The target is a VRR-NUC domain-containing protein: MREKDIEEYLRKRAKEAGGKAYKFESPGNDGVPDRLVIFPGNNIYFVELKAPGKKPRPLQLKQMRDISSFGCEVLVIDSKDGVNEFIQEARGANG

The starting binder is a nanobody: DVQLVESGGGLVQAGGSLRLSCAASGFTLYDYNMYWGRQAPGKGREWVSGINGLNGRPAYASSVKGRFTISRDNAKNTLYLQMNNLKPEDTALYYCARGDFWTYGPGFFDYWGQGTQVTVSS

Predicted complex (target, then binder):
């Protein structure tokens, strides 16, 4: 399973759950998380996607730490199961 | 040094309950993403539950939601997992873990303990 397969699944599941997964880019700030996922009610997440078993690179870790230090929710997902768990919790669903 | 020590495991019949504890040292548990994972014999590690260090919000794997409750005690620097209505498939080595970032993947845990065995008989 490739990272792009997990990315496509995240986009689909976020839309089905009433939110949207935007590609996140910050020119001049390499390593920012791949996606900004938003649900109604000021429910915002920065999501780093990885192929199964892969870890964020040092530059990505730096950006994730910076964003997290500002009080923003930052997470890493490397599987479709991880996407399912994320969507369940982000919706506040009683699973 | 970061250290996590689990306790409270044991043998219990299906439908029973156990409360696991994880004593943390070397850091303030309340400031970090904390997790419970488990590993059944011959299987990979499984993400079970977590509590977000930023907002204190708990999360659960679908297989345990409604049966397990994660909590923490800041004064004792201890993480808990209350496990109710236990099933034979819950049999595993349970370990607590710390992560720098929120995750649903046990491969992203940064520290974890040796674990405590939970065995659920039918």
């Amino acid at each position: 399973m490739r990272e792009k397969d997990i990315e496509e699944y995240l986009r689909k599941r976020a839309k089905e759950a009433g939110g949207k997964a935007y590609k996140f880019e910050s020119p001049g700030n390499d390593g920012v998380p791949d996606r900004l996922v938003i649900f109604p009610g000021n429910n915002i997440y920065f999501v780093e996607l990885k192929a199964p078993g892969k870890k964020p690179r040092p530059l990505q870790l730096k950006q994730m730490r910076d964003i997290s230090s500002f009080g923003c929710e930052v997470l890493v997902i490397d599987s479709k199961d991880g996407v399912n768990e994320f969507i369940q919790e982000a919706r506040g669903a009683n699973g | 040094d970061v250290q996590l020590v689990e306790s409270g495991g044991g043998l219990v019949q299906a439908g029973g309950s156990l409360r696991l504890s994880c004593a943390a040292s070397g850091f303030t548990l309340y400031d970090y993403n904390m997790y419970w994972g488990r590993q059944a014999p011959g299987k990979g590690r499984e993400w079970v539950s977590g509590i977000n260090g930023l907002n204190g919000r708990p999360a659960y794997a679908s297989s345990v939601k409604g049966r397990f409750t994660i909590s923490r005690d800041n004064a004792k620097n201890t993480l808990y997992l209350q496990m109710n209505n236990l099933k034979p498939e819950d049999t595993a080595l349970y370990y607590c873990a710390r992560g720098d970032f929120w995750t649903y993947g046990p491969g992203f845990f940064d520290y974890w303990g040796q674990g405590t065995q939970v065995t659920v008989s039918s």

The site on the target spans a strand (V74, L75, V76), helical residues including L61, M64, S68, G82, E85, F86 and E89, and loop residues G53 to P56, E73 and D78. Both chains are numbered sequentially, without an antibody scheme. All structures and outcomes here are model predictions, not experimental measurements. Each trial modifies the best design so far, called the baseline, and is compared with it.

Trial 1 makes A59K/Y104F, in the binder's CDR2 and CDR3 loops. The starting design has no reliable placement on the target, so neither old residue has assignable contacts. The variant is a poorer predicted binder and is dropped. Its placement is also uncertain, leaving the result unexplained.

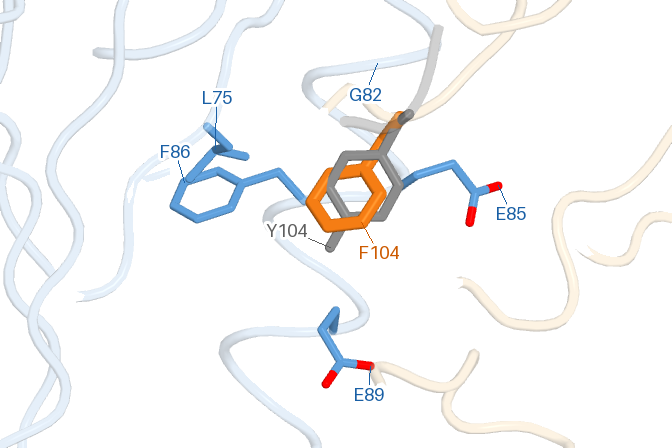
Y104F, with the old side chain gray, the new one orange, and target L75, G82, E85, F86 and E89 blue. The close-ups each come from a single predicted structure, whose polar contacts are dashed; the discussion ignores those that don't recur across predictions.

Trial 2 applies L54D/N55G to CDR2, again with no known contacts beforehand. Predicted affinity is lower, and the starting design stays. No dependable complex emerges to suggest why.

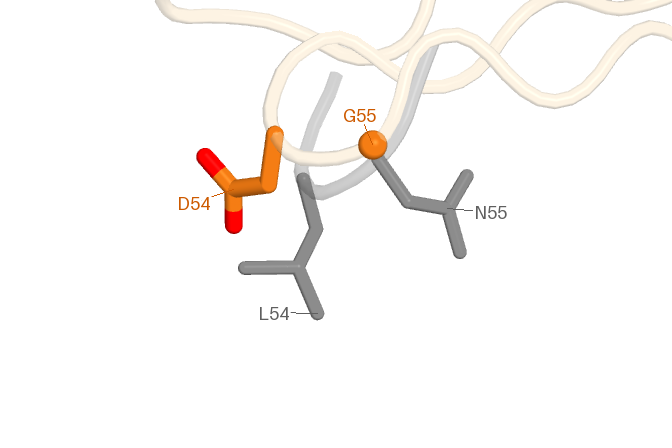
L54D/N55G, with the old binder laid onto the new pose and no target residue near enough to draw.

In trial 3, F101V replaces a CDR3 aromatic whose partners are unknown. The substitution is computed to be favorable and enters the baseline. The nanobody now adopts a well-defined pose, with V101 against target M64. A compact hydrophobic side chain probably fits where the ring is too bulky.

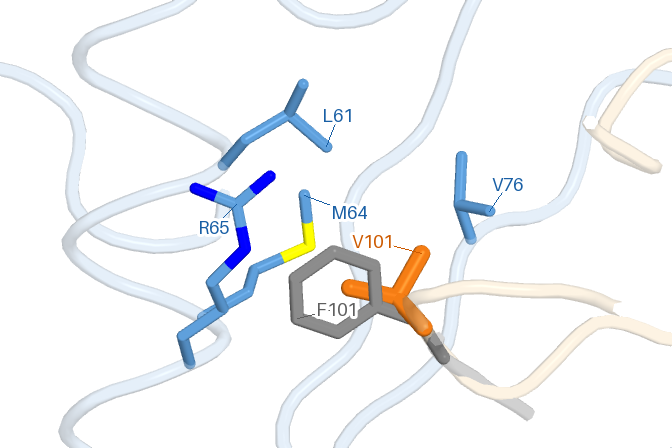
F101V with target L61, M64, R65 and V76.

Trial 4, D100E, lengthens a CDR3 acid that rests against target R65 and forms a salt bridge with it. Predicted affinity is about the same, so D100 stays. Glutamate preserves the bridge, which may explain the tolerance, while binder V101 gains contact with target V76.

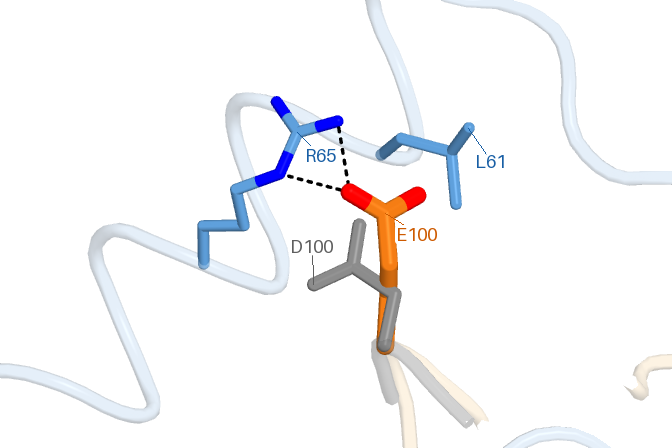
D100E with target L61 and R65.

Trial 5 makes N52H/F108M. N52 in CDR2 grazes target E73, and F108 in CDR3 lies against target K55, P56, V76, I77 and D78. This is a better predicted binder, and both substitutions carry forward. H52 has no stable contact, whereas M108 meets target K54, K55, P56 and V76. Binder W47 also reaches target E85, and binder Y104 gains a backbone hydrogen bond with target V76. Flexible methionine may follow the target loop better, though this trial cannot separate the two substitutions.

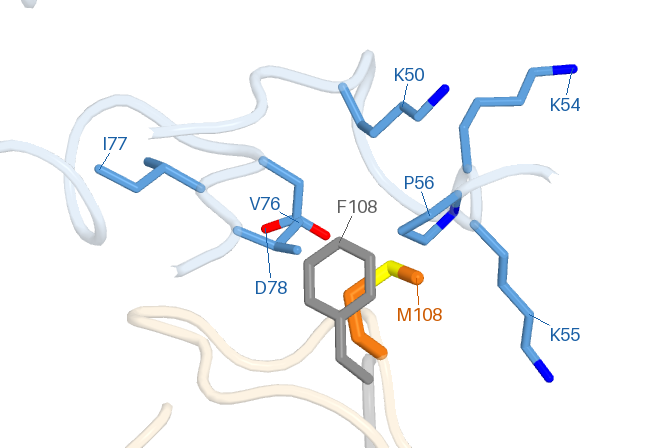
F108M with target K54, K55, P56, V76, I77 and D78.

Trial 6 is Y104T in CDR3. The tyrosine covers target L75, G82, E85, F86 and E89, besides its backbone bond to V76. The change is predicted to be damaging and is discarded. Threonine hydrogen-bonds to the target G82 backbone but packs against only G82 and E85, and binder M108 loses target P56. Reduced coverage may be the cost in this baseline.

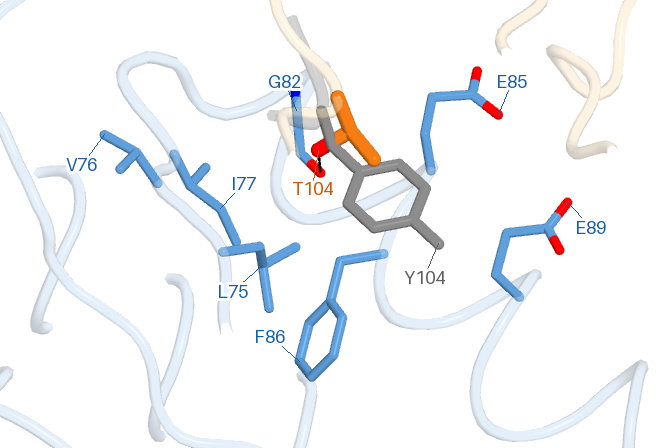
Y104T with target L75, V76, G82, E85, F86 and E89.

Trial 7, V101T/W102P, alters CDR3 neighbors. V101 touches target L61, M64 and V76, while W102 rests on target L75 and pairs its backbone with that of V76. Predicted affinity is far lower, and the baseline stands. The variant has no reliable pose. Proline lacks an amide hydrogen and could disrupt backbone pairing, while threonine brings a hydroxyl to a hydrophobic patch; either could be responsible.

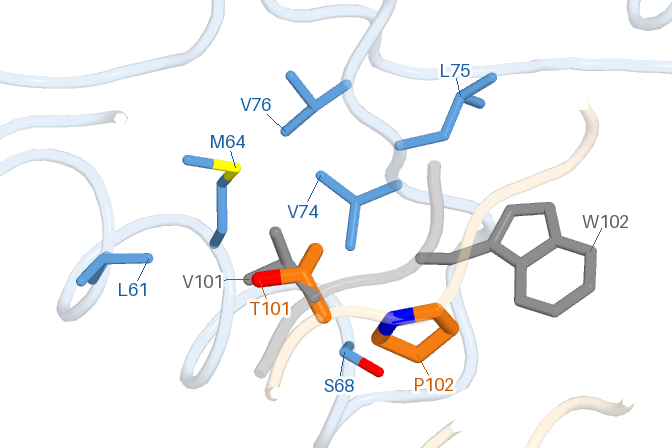
V101T/W102P laid onto the earlier pose, with target L61, M64, L75 and V76.

Trial 8 repeats D100E on the current baseline, where D100 still bridges to target R65. This time it is computed to be unfavorable, and aspartate remains. E100 keeps the bridge and binder V101 gains target L75, but binder W47, Y104 and M108 lose their respective links to target E85, V76 and P56. The longer side chain may shift how the loop sits.

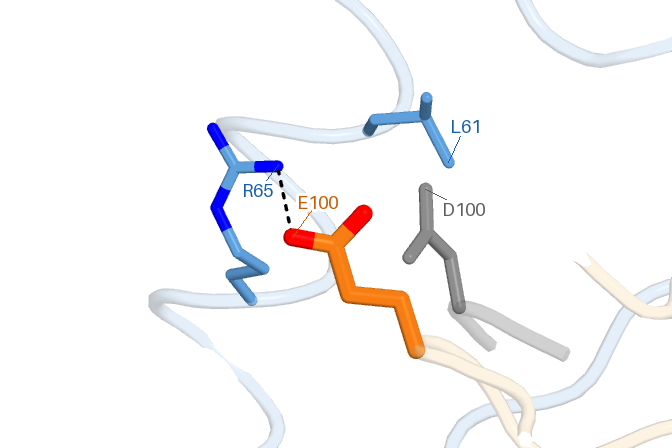
D100E beside target L61 and R65.

Trial 9 makes W102L alone, at the residue lying on target L75 and backbone-bonded to V76. The result, a far poorer predicted binder, is rejected. A dependable pose is lost even though leucine is hydrophobic and can form the same backbone bonds. This suggests that the broad indole ring itself matters.

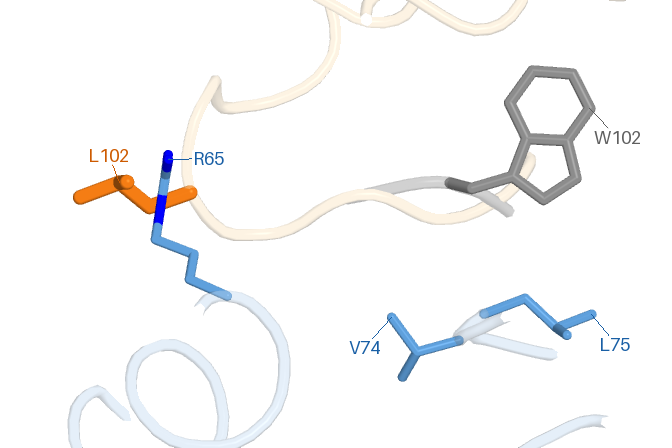
W102L laid onto the earlier pose, with target R65, V74 and L75.

Trial 10, G99S, changes a CDR3 glycine with no persistent target contact. It is predicted to be advantageous and joins the baseline. Serine makes no steady contact either. Binder D110 gains a salt bridge to target K55, while the binder's D100 bridge, W47 contact and Y104 backbone bond disappear. Serine may act indirectly, by restricting the loop's shape.

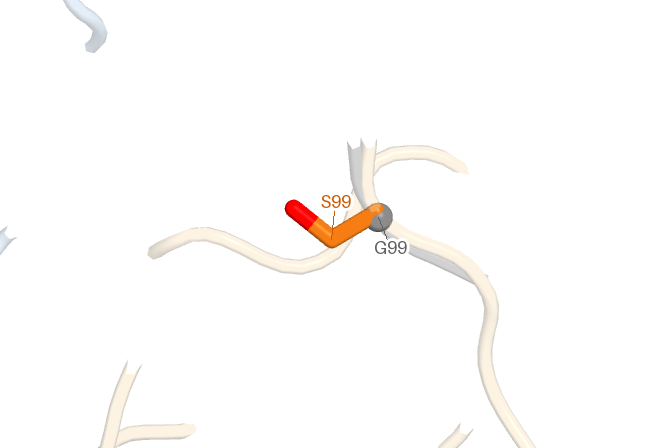
G99S, with no target residue close enough to draw.

Trial 11 revisits Y104T, with the tyrosine again covering target L75, G82, E85, F86 and E89. Now the substitution is predicted to be tolerated, with no gain, so Y104 stays. T104 hydrogen-bonds to the target G82 backbone and touches G82, E85 and F86, and binder W47 regains E85. These contacts may offset the missing ring, so a substitution's effect can depend on its background.

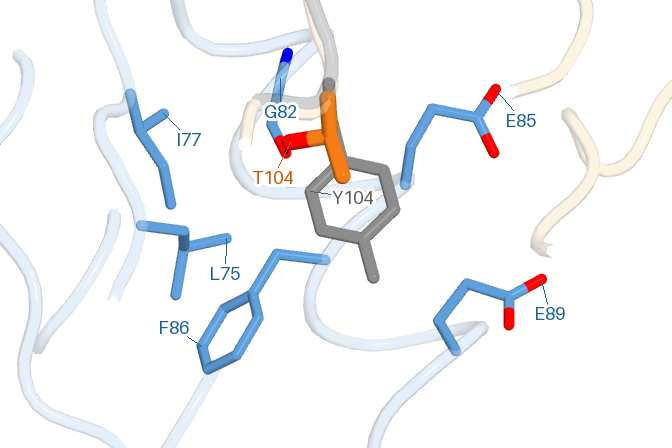
Y104T with target L75, G82, E85, F86 and E89.

Trial 12 makes L54F/F109I. Binder L54 brushes target S68, and the backbone of F109 in CDR3 hydrogen-bonds to target K55. The pair is computed to be strongly unfavorable and is dropped. The variant cannot be placed with confidence. Bulk in CDR2 or altered support for CDR3 could be the cause.

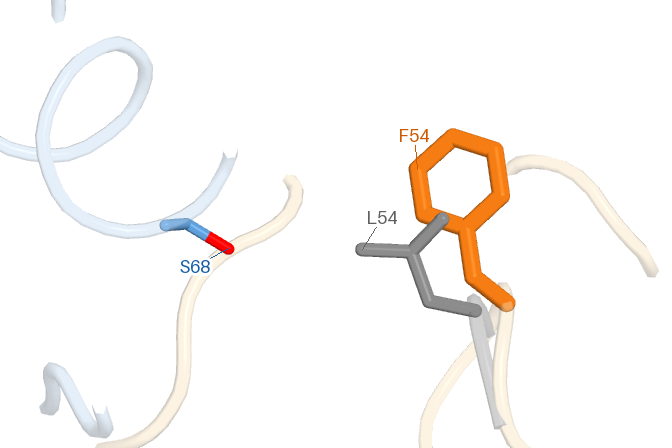
L54F laid onto the earlier pose, with target S68.

In trial 13, V101Y enlarges a side chain now resting on target V76. Predicted affinity is lower, so valine is retained. Tyrosine touches more of the target, namely P56, L61, M64 and V76. Together with the original phenylalanine, it suggests that a ring fits awkwardly here despite its reach.

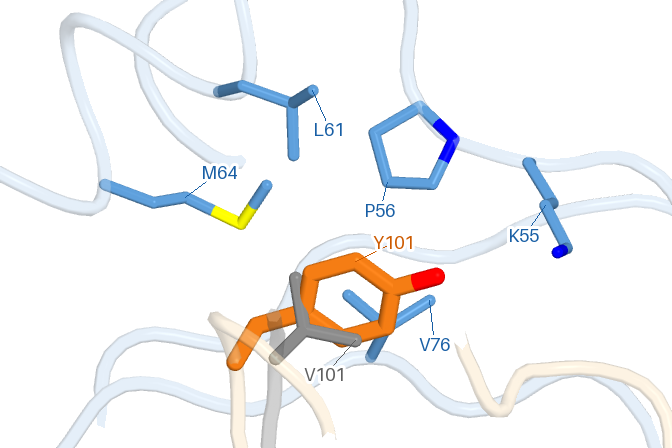
V101Y with target K55, P56, L61, M64 and V76.

Trial 14 makes G107Y/D110N in CDR3. G107 skims target G53, K55 and D78, and D110 forms the salt bridge to K55. The combination is predicted to be severely damaging and is not kept. Y107 still only skims those residues, and neutral N110 has no stable contact. The lost charge pair is a plausible cause, but so is the loss of glycine's backbone freedom.

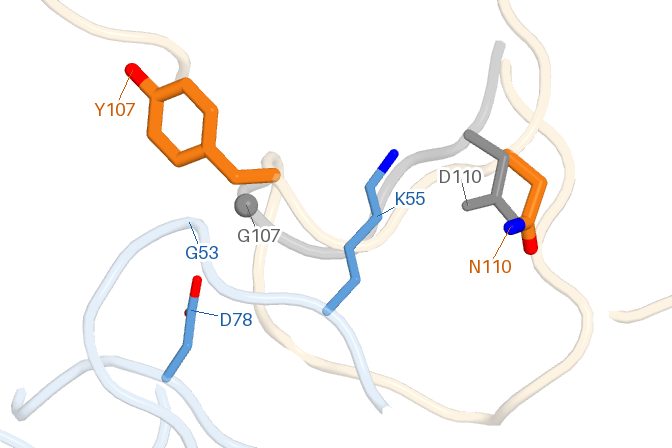
G107Y/D110N with target G53, K55 and D78.

Trial 15, M108F, restores the original residue where methionine touches target G53, K55, V76 and D78. The variant is a poorer predicted binder, and M108 stays. The ring meets target K50, P56, V76, I77 and D78. Target K55 gains a bond to the binder's G107 backbone but loses its links to F109 and D110. This isolates a benefit of methionine, perhaps because it accommodates those K55 interactions.

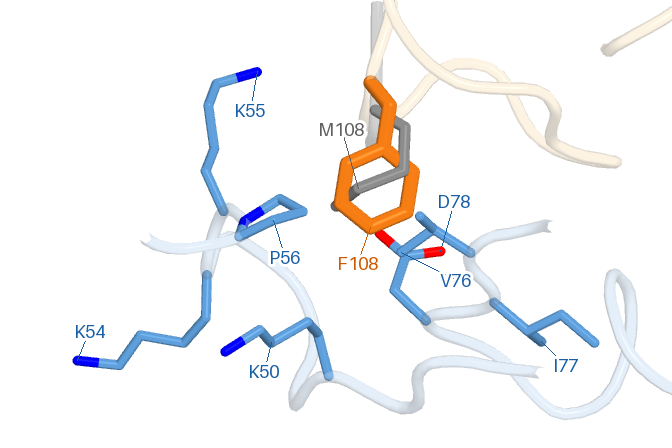
M108F with target K50, K55, P56, V76, I77 and D78.

Trial 16 is T103I, at a CDR3 threonine that hydrogen-bonds to the target V76 backbone. Predicted affinity is much lower, and threonine is kept. Isoleucine only grazes V76; binder V101 loses that residue, and D110 loses its bridge. The binder's D100 bridge and Y104 backbone bond return without compensating. The threonine hydroxyl probably anchors the loop to the strand.

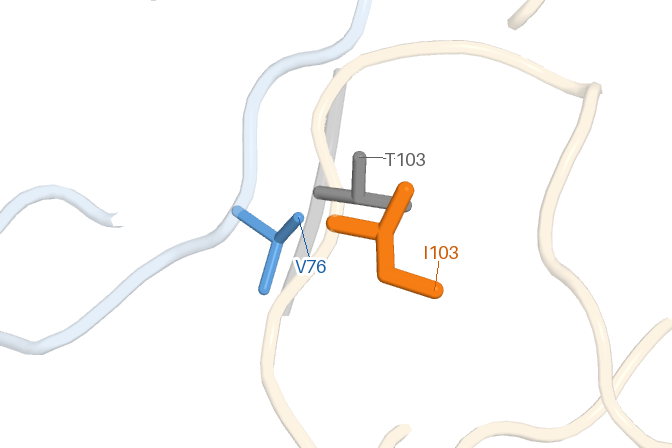
T103I with target V76.

Trial 17 makes H52N/L54D in CDR2, where the old residues lightly touch target E73 and S68, respectively. The pair is expected to enhance affinity and becomes the baseline. N52 has no lasting contact, D54 hydrogen-bonds to target S68, and binder M108 gains target K54. Pairing a carboxylate with the serine hydroxyl may help, but L54D is never tested alone, and it fares poorly alongside N55G in trial 2.

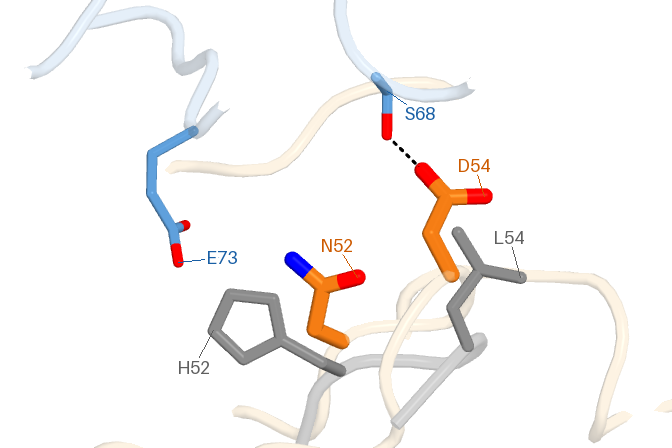
H52N/L54D with target S68 and E73.

Trial 18, Y104F, removes the hydroxyl from the ring covering target L75, G82, E85, F86 and E89. Predicted affinity is essentially unchanged, and the baseline holds. Phenylalanine covers the same residues, suggesting that the hydroxyl contributes little.

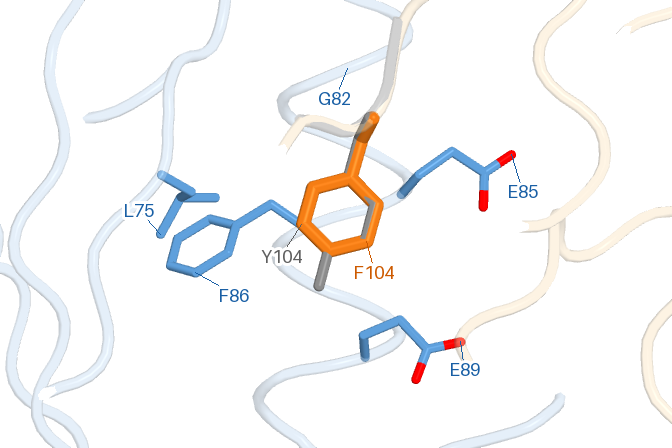
Y104F with target L75, G82, E85, F86 and E89.

The best design comes from trial 17, carries L54D/G99S/F101V/F108M, and is a far better predicted binder than the start: DVQLVESGGGLVQAGGSLRLSCAASGFTLYDYNMYWGRQAPGKGREWVSGINGDNGRPAYASSVKGRFTISRDNAKNTLYLQMNNLKPEDTALYYCARSDVWTYGPGMFDYWGQGTQVTVSS

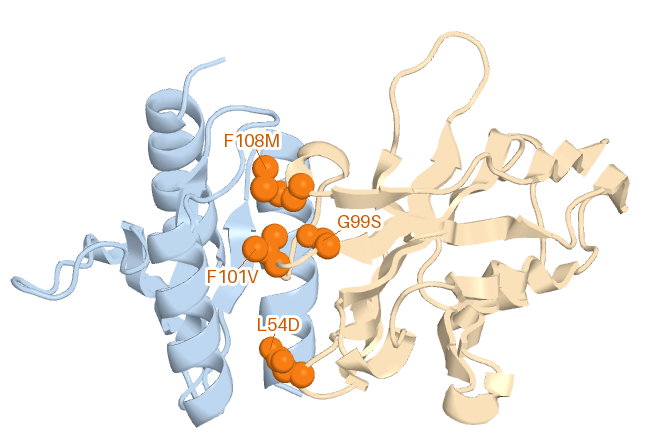
The final complex, with the target pale blue, the binder pale orange and side chains that differ from the start as orange spheres.

Against this target, the predictions favor a CDR3 fastened to the strand at target L75 and V76. That means compact, hydrophobic valine at binder position 101, tryptophan at 102 with its backbone paired to the strand, and hydrogen-bonding threonine at 103. Position 104 covers the neighboring helix with tyrosine or phenylalanine, while threonine suffices in only one of two backgrounds. Around target K55, they favor flexible methionine at 108, accompanied by the F109 backbone bond and the D110 salt bridge, with serine at 99 apparently helping indirectly.

Polar contacts complete the modelled interface. Binder D54 bonds to target S68 and binder R57 to E73, while framework Y60, S62 and K65 engage target E85 and E89, and binder A59 rests on E89. None of these is tested alone. The predictions disfavor aromatic rings at 101 or 108, leucine at 102 and isoleucine at 103. They also weigh heavily against V101T/W102P, L54F/F109I and G107Y/D110N, although the blame within each pair remains unresolved.